# Fitting a minibinder to a bacterial universal stress protein

On one face of this bacterial universal stress protein, an exposed beta strand runs beside a helix. Small and hydrophobic side chains line the space between them, with charged residues nearby. A 64-residue minibinder covered this surface, laying its third strand along the target's strand and its helix against the target's helix.

Target sequence: MLRRVLIVLENEEVCRQAVDYARELAGRMGAEVTLLMLVEMALLDRGALGRKRSALNELDERAGRLLAEIGAEFLREGIATSAALRVGDPAQELVKFLAERPPFQVAIWGSGQELPAPARRHWLAKAAGALECSLLAVQARQRPQASAPAAEAAGEQPTVSNTGRSKPAGDRKRQ

Starting binder sequence: MRLIRIYPNGETEEREVTEEEKLRLISESSGKLDIYFEKHPDGTPYIRYELEAKDGSRLIFIED

Predicted starting complex, target first:
Amino acid sequence: MLRRVLIVLENEEVCRQAVDYARELAGRMGAEVTLLMLVEMALLDRGALGRKRSALNELDERAGRLLAEIGAEFLREGIATSAALRVGDPAQELVKFLAERPPFQVAIWGSGQELPAPARRHWLAKAAGALECSLLAVQARQRPQASAPAAEAAGEQPTVSNTGRSKPAGDRKRQ
Amino acid sequence: MRLIRIYPNGETEEREVTEEEKLRLISESSGKLDIYFEKHPDGTPYIRYELEAKDGSRLIFIED
Repeated sequence: MLRRVLIVLENEEVCRQAVDYARELAGRMGAEVTLLMLVEMALLDRGALGRKRSALNELDERAGRLLAEIGAEFLREGIATSAALRVGDPAQELVKFLAERPPFQVAIWGSGQELPAPARRHWLAKAAGALECSLLAVQARQRPQASAPAAEAAGEQPTVSNTGRSKPAGDRKRQ
Repeated sequence: MRLIRIYPNGETEEREVTEEEKLRLISESSGKLDIYFEKHPDGTPYIRYELEAKDGSRLIFIED
């Protein structure tokens, strides 16, 4: 069974650390990737600089370019990728998107280093139940965020061991 | 770029369109866009955009 990774993006907000992590993960898993960008309809109304059509055209150009650039990075590494833009109610659009496709094994929040807090009543909390897999947020800092899986991965990073502890042979030899 | 339109009855047409025409057609669609990253036989990457028009047609734009 082909493994499938979903990257969820909201309102053209791209966290490069999250996207980079997803690319590395998909490469290790041999998975295909789907980029899903969900744009709130109300944002388009606020973004209209006097004209709703101009805001839509600008969105299509920006979103298309963003998704094309990200997809090219995945393609260069041999990762099968597709992207989708959905404008409307993000919770409803996510549920509809998932209903039309085979399940994903992992989903990555691509628009930030933290999942939106449940106390803020973000739409993701209402729609995440439609995912039949874990939804992860990726931190760019050295140490893990509140997410337990990221903490284990960060705590297991042997970067200090590989560079500083395993062998300072250069310093030893320099004497 | 190329537009391939598939009407609800299955008939198709192809024509060249400009980027401005693509953006106009996309903005008049149902707000649903799919993007596929593919390669020509010689390995050159291209992007295929698919959307559904209000009349039920499928619009396929191929951008080299």

Every structure and binding outcome here was predicted by computer, not measured. Each design was made from the running best, initially the starting binder.

At the outset, binder Gly31, Leu33 and Ile35 formed backbone hydrogen bonds with target Val87, Leu85 and Ala83, respectively. Charge pairs lay toward one end of this seam, and binder Phe37 lay at the other.

## K32R

Replacing binder Lys32 with arginine was predicted to be neutral. Both side chains reached from the third strand to form a salt bridge with target Glu100, while resting against the similarly charged target Arg86. With charge and contacts preserved, there was apparently little to separate them, and the starting binder remained the running best.

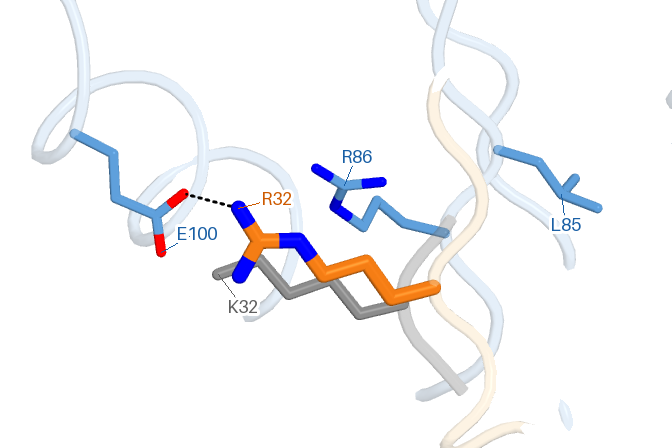
K32R beside target Leu85, Arg86 and Glu100, with the old side chain in gray, the new one in orange and target residues in blue. Only one of the repeated predictions is pictured each time, with dashes for its possible hydrogen bonds; the description keeps to bonds found in a majority of the models.

## D34N and I35K

Together, D34N and I35K made the design much less likely to bind, by the model. Binder Asp34 had formed salt bridges with target Arg86 and Arg101, and its strand neighbor Ile35 had packed against target Ala83. The variant could not be placed reliably on the target. Removing the negative charge or putting lysine into a hydrophobic spot could each explain this.

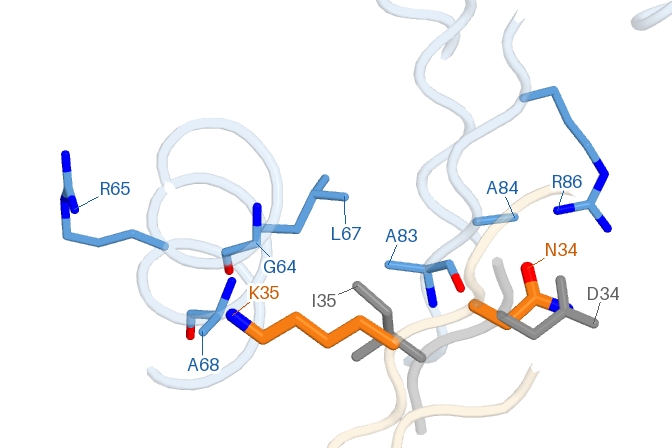
D34N and I35K laid onto the earlier design's pose, near target Leu67, Ala68, Ala83 and Arg86.

## E28F and D34L

The pair E28F and D34L was predicted to be strongly deleterious. Glu28, on the binder helix, had made no consistent target contact, whereas leucine at position 34 could not reproduce aspartate's salt bridges. No dependable complex emerged. The lost charge seems the likelier cause, although the new phenylalanine may have contributed.

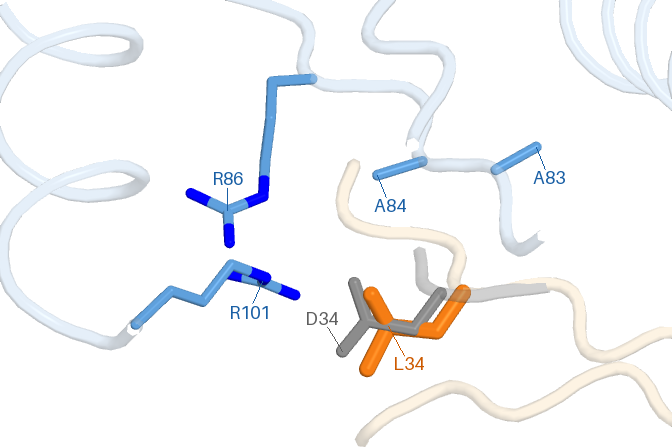
D34L with target Ala83, Ala84, Arg86 and Arg101.

## L23K and D34I

With L23K and D34I, the model rated binding less likely. Leu23 on the binder helix had rested against target Glu61, which might seem a natural partner for lysine. But isoleucine offered no charge to the target arginines, and the binding arrangement became uncertain. The two effects could not be separated.

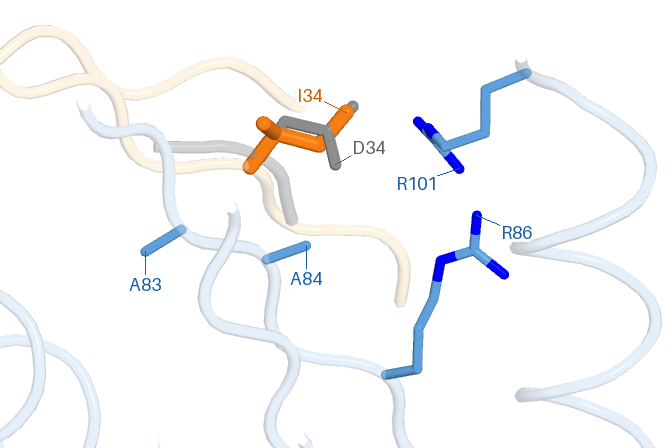
D34I near target Arg86 and Arg101.

## S27T and D34W

Combining S27T with D34W was highly deleterious in the prediction. Ser27 on the binder helix had only grazed target Asn57 and Asp60, and threonine was a modest change. Tryptophan, however, put a bulky neutral ring in place of a small acid, and no reliable placement was found. Every design lacking Asp34 had fared poorly, suggesting that its charge mattered, though each carried a second replacement.

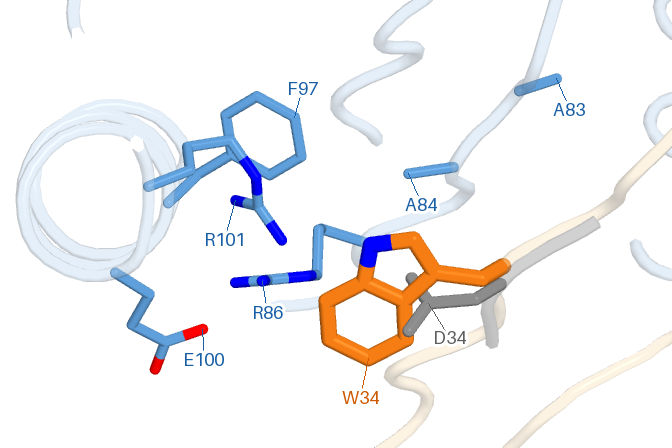
D34W among target Arg86, Phe97, Glu100 and Arg101.

## L23Y

The single replacement L23Y made the design much more likely to bind, by the model. Where leucine had touched target Glu61, tyrosine lay against both Asp60 and Glu61. Its broad, flat ring probably covered the target helix better, with a polar tip suited to the charged surroundings.

In this design, binder Ser27 also sat closer against the target helix, and binder Glu19 formed a salt bridge with target Arg65. Tyr23 was carried forward in the new running best.

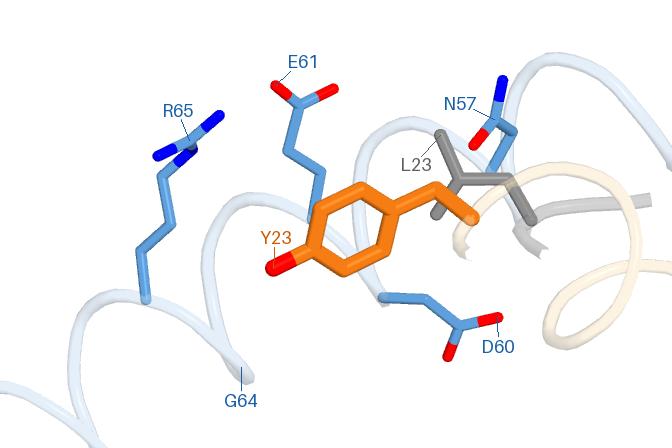
L23Y beside target Asn57, Asp60, Glu61, Gly64 and Arg65.

## Y23T

Changing binder Tyr23 to threonine was predicted to be deleterious. Threonine made a hydrogen bond to target Glu61 but gave up the ring's packing, and binder Glu19 lost its salt bridge with target Arg65. The hydrogen bond and a new contact between binder Ile35 and target Gly64 apparently did not compensate.

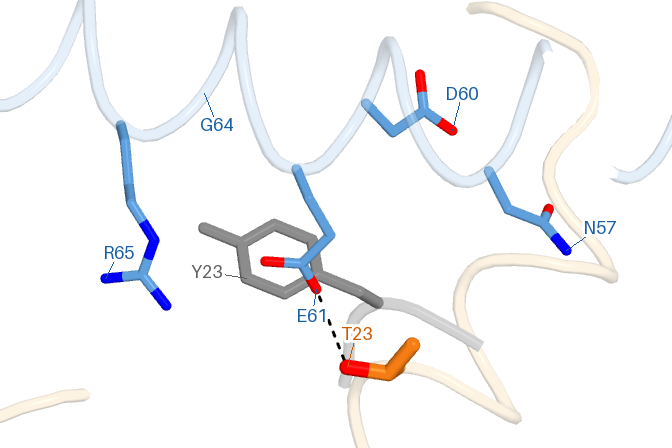
Y23T near target Asp60, Glu61, Gly64 and Arg65.

## Y23Q

Y23Q lowered the modelled likelihood of binding. Glutamine still reached target Glu61 but no longer packed against Asp60, and the binder's Glu19 salt bridge again disappeared. A flexible polar chain seemed a poor substitute for a rigid ring.

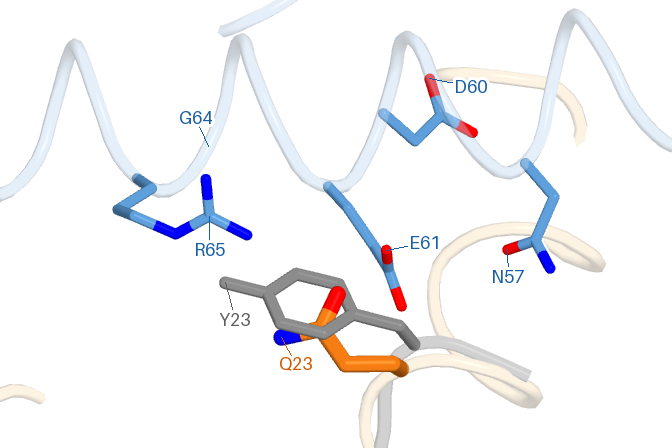
Y23Q with target Asp60, Glu61 and Arg65.

## S27R

Arginine in place of binder Ser27 was deleterious, according to the model. Serine had nestled against target Leu56 and Asn57, with a backbone hydrogen bond to Asp60. Arginine retained only the Asn57 contact, and binder Tyr23 lost its packing against target Asp60. The long side chain may have kept the helices from sitting close together.

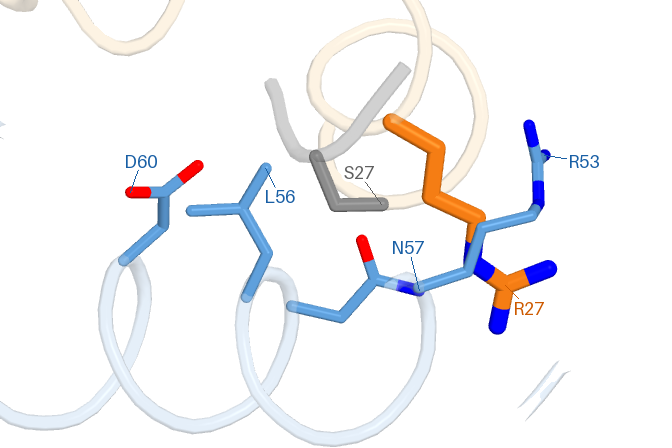
S27R facing target Arg53, Leu56, Asn57 and Asp60.

## Y23L and S27A

A design carrying Y23L and S27A was less likely to bind than the running best, by the model. Leucine touched target Glu61 but not Asp60, alanine merely brushed the target helix, and binder Glu19 lost its salt bridge. Elsewhere, binder Lys32 regained its pairing with target Glu100, and binder Leu33 packed against target Leu85. Undoing the tyrosine replacement could account for the decline, so alanine's own effect remained unclear.

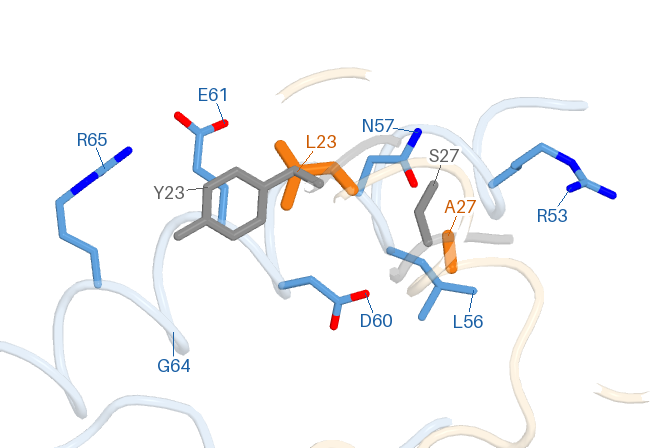
Y23L and S27A alongside target Leu56, Asn57, Asp60 and Glu61.

## F37E

The prediction for F37E was strongly deleterious. Phe37, on the binder's third strand, had spanned target Ala68 and Gly71 on the helix and Thr81, Ser82 and Ala83 on the strand. With glutamate, the model found no convincing complex. These small target residues probably leave a hollow that suits a ring and offers nothing to balance a buried charge.

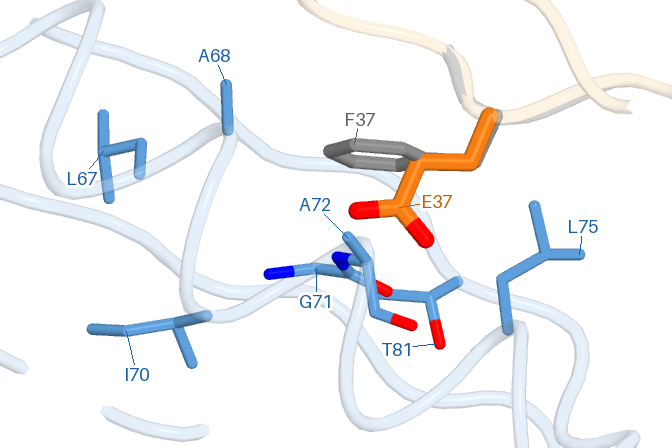
F37E laid onto the earlier design's pose, near target Ala68, Gly71, Leu75 and Thr81.

## S27L and F37I

Introducing S27L and F37I together made predicted binding far less likely. The variant had no trustworthy placement from which to read new contacts. Leucine may have crowded the close approach of the helices, while isoleucine may have filled the phenylalanine site poorly despite being hydrophobic. Either or both could have been responsible.

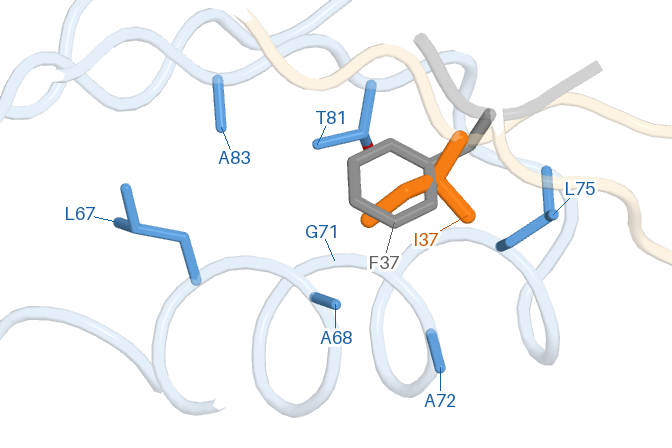
F37I among target Ala68, Gly71, Thr81 and Ala83.

## Y23E

Glutamate in place of binder Tyr23 was predicted to be severely deleterious. The ring's packing gave way to a negative charge close to target Glu61. As with threonine, binder Glu19 lost its salt bridge while binder Ile35 gained a contact with target Gly64. Repulsion plausibly added to the cost of removing the ring.

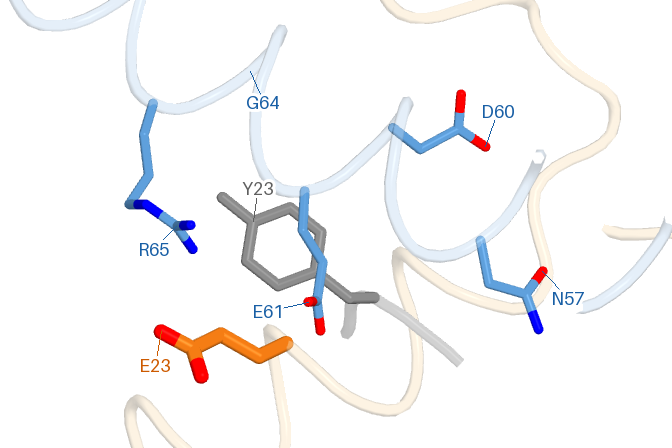
Y23E beside target Asp60, Glu61, Gly64 and Arg65.

## I35M

At binder position 35, replacing isoleucine with methionine was predicted to be beneficial. Methionine preserved the backbone hydrogen bond with target Ala83 and the packing against Leu67 and Ala83, and it also reached Ala68. Nearby, binder Phe37 gained a backbone hydrogen bond with target Thr81, and binder Ile47 met target Ala68.

The longer, unbranched side chain may have fitted more easily between the target's helix and strand, letting the strand pairing extend. Met35 joined Tyr23 in the running best.

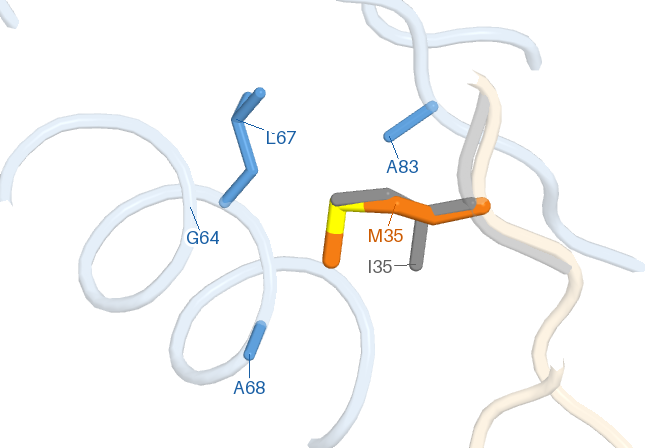
I35M with target Gly64, Leu67, Ala68 and Ala83.

## F37V

By the model, F37V left the design much less likely to bind. Binder Phe37 had by now added target Leu75 to its packing partners, but the valine variant could not be positioned with confidence. Valine is hydrophobic and well suited to strands, so the result suggests that this site also needed phenylalanine's size or flat shape.

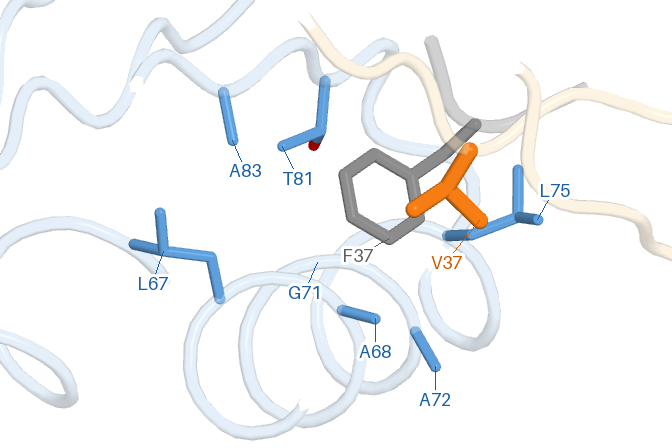
F37V near target Ala68, Gly71, Leu75, Thr81 and Ala83.

## K32R and T44S

Made together, K32R and T44S were beneficial in the prediction. Binder Arg32 stayed against target Arg86 and formed a salt bridge with Glu100, which Lys32 had lacked in the running best. Position 44, on the binder's fourth strand, had no lasting target contact before or after.

Elsewhere, binder Tyr23 reached target Gly64, binder Arg24 gained a backbone hydrogen bond to target Asn57, and binder Lys54 approached the similarly charged target Arg53. The salt bridge may have helped, but K32R alone had been neutral in the starting binder, so neither replacement can take sole credit. Both entered the running best.

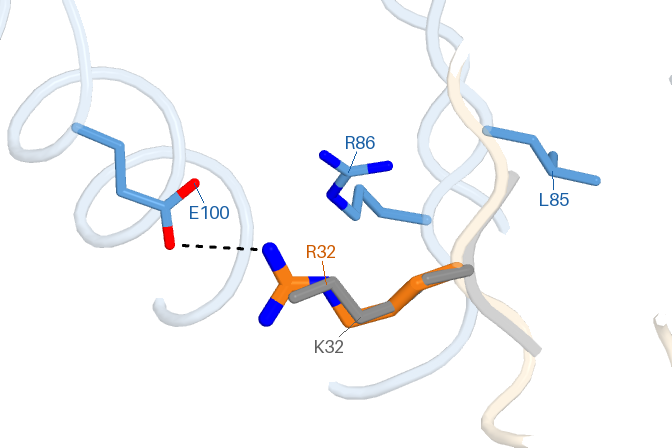
K32R next to target Leu85, Arg86 and Glu100.

## K39R

Swapping binder Lys39 for arginine made binding less likely, by the model. Lysine, on the third strand, had rested against target Leu75. Arginine kept that contact and added a hydrogen bond to the same residue's backbone, while binder Lys54 moved away from target Arg53. These changes do not explain the decline.

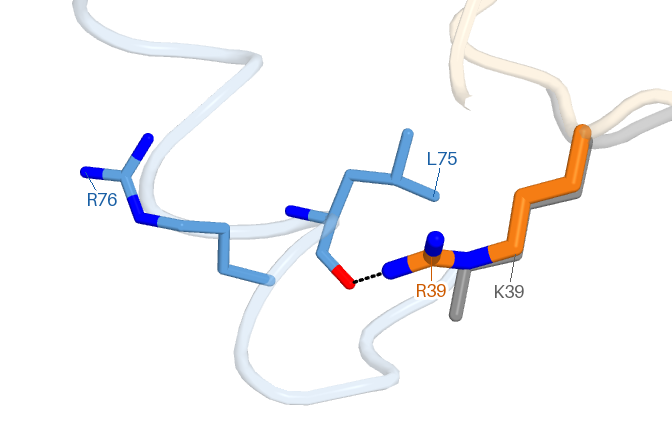
K39R beside target Leu75 and Arg76.

## Y23K

The model judged Y23K strongly deleterious. Lysine formed a salt bridge with target Glu61, but the ring's packing across Asp60, Glu61 and Gly64 vanished. Binder Glu19 moved away from target Glu61 and lost its pairing with Arg65, and binder Arg24 lost its hydrogen bond to target Asn57. Even on this acidic patch, a complementary charge appeared to be worth less than the ring's fit.

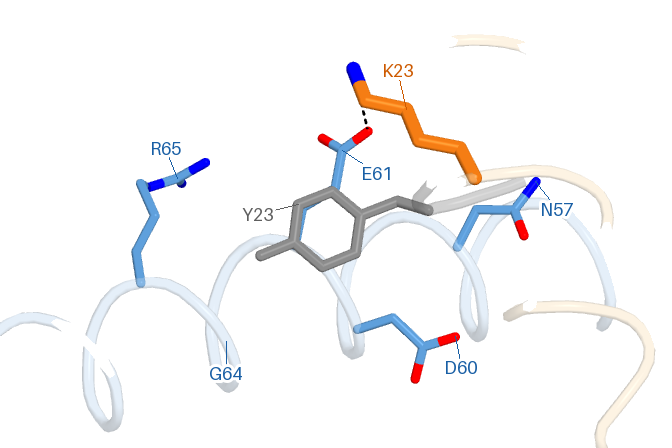
Y23K facing target Asn57, Asp60, Glu61, Gly64 and Arg65.

## R32I

With R32I, the computed likelihood of binding fell sharply. Isoleucine still packed against target Arg86 and removed the like-charge encounter there, but it could not form a salt bridge with Glu100. Binder Tyr23 also lost touch with target Gly64, and binder Lys54 drew away from target Arg53. A long, positive side chain seemed to suit position 32 despite the neighboring target arginine.

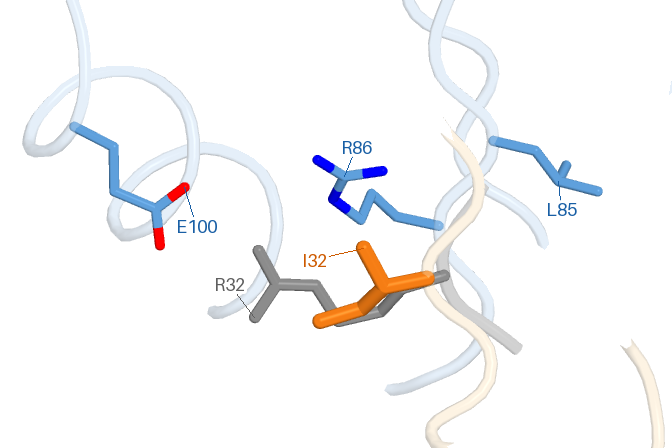
R32I with target Leu85, Arg86 and Glu100.

## The overall best design

The best design carried L23Y, K32R, I35M and T44S. By the model, it was much more likely to bind than the starting binder, and its interface was predicted with confidence.

Final binder sequence: MRLIRIYPNGETEEREVTEEEKYRLISESSGRLDMYFEKHPDGSPYIRYELEAKDGSRLIFIED

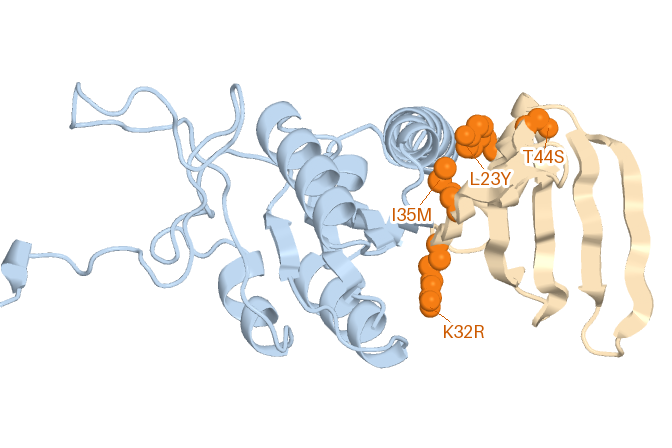
The whole final complex, with the target in pale blue, the binder in pale orange and side chains that differ from the start as orange spheres.

## What this target wants from a binder

The predictions favor a binder strand that pairs with the backbone of target Thr81, Ala83 and Leu85 and directs hydrophobic side chains toward the adjacent helix. Methionine was preferred to isoleucine at binder position 35. Position 37 favored phenylalanine's large ring, with heavy predicted penalties for valine or glutamate.

At the strand's charged end, the predictions favor arginine or lysine at binder position 32, near target Glu100, and aspartate at position 34, facing target Arg86 and Arg101. Uncharged replacements look best avoided at both, although the evidence for Asp34 came only from paired replacements.

On the binder helix, the model favors tyrosine at position 23, lying across target Asp60, Glu61 and Gly64. Smaller neutral residues fared worse there, and exchanging the ring for either charge was especially costly. Position 27 appears to suit a small residue such as serine, with bulk best avoided. On this helix, a new hydrogen bond or salt bridge did not improve predicted binding when it came at the expense of close packing.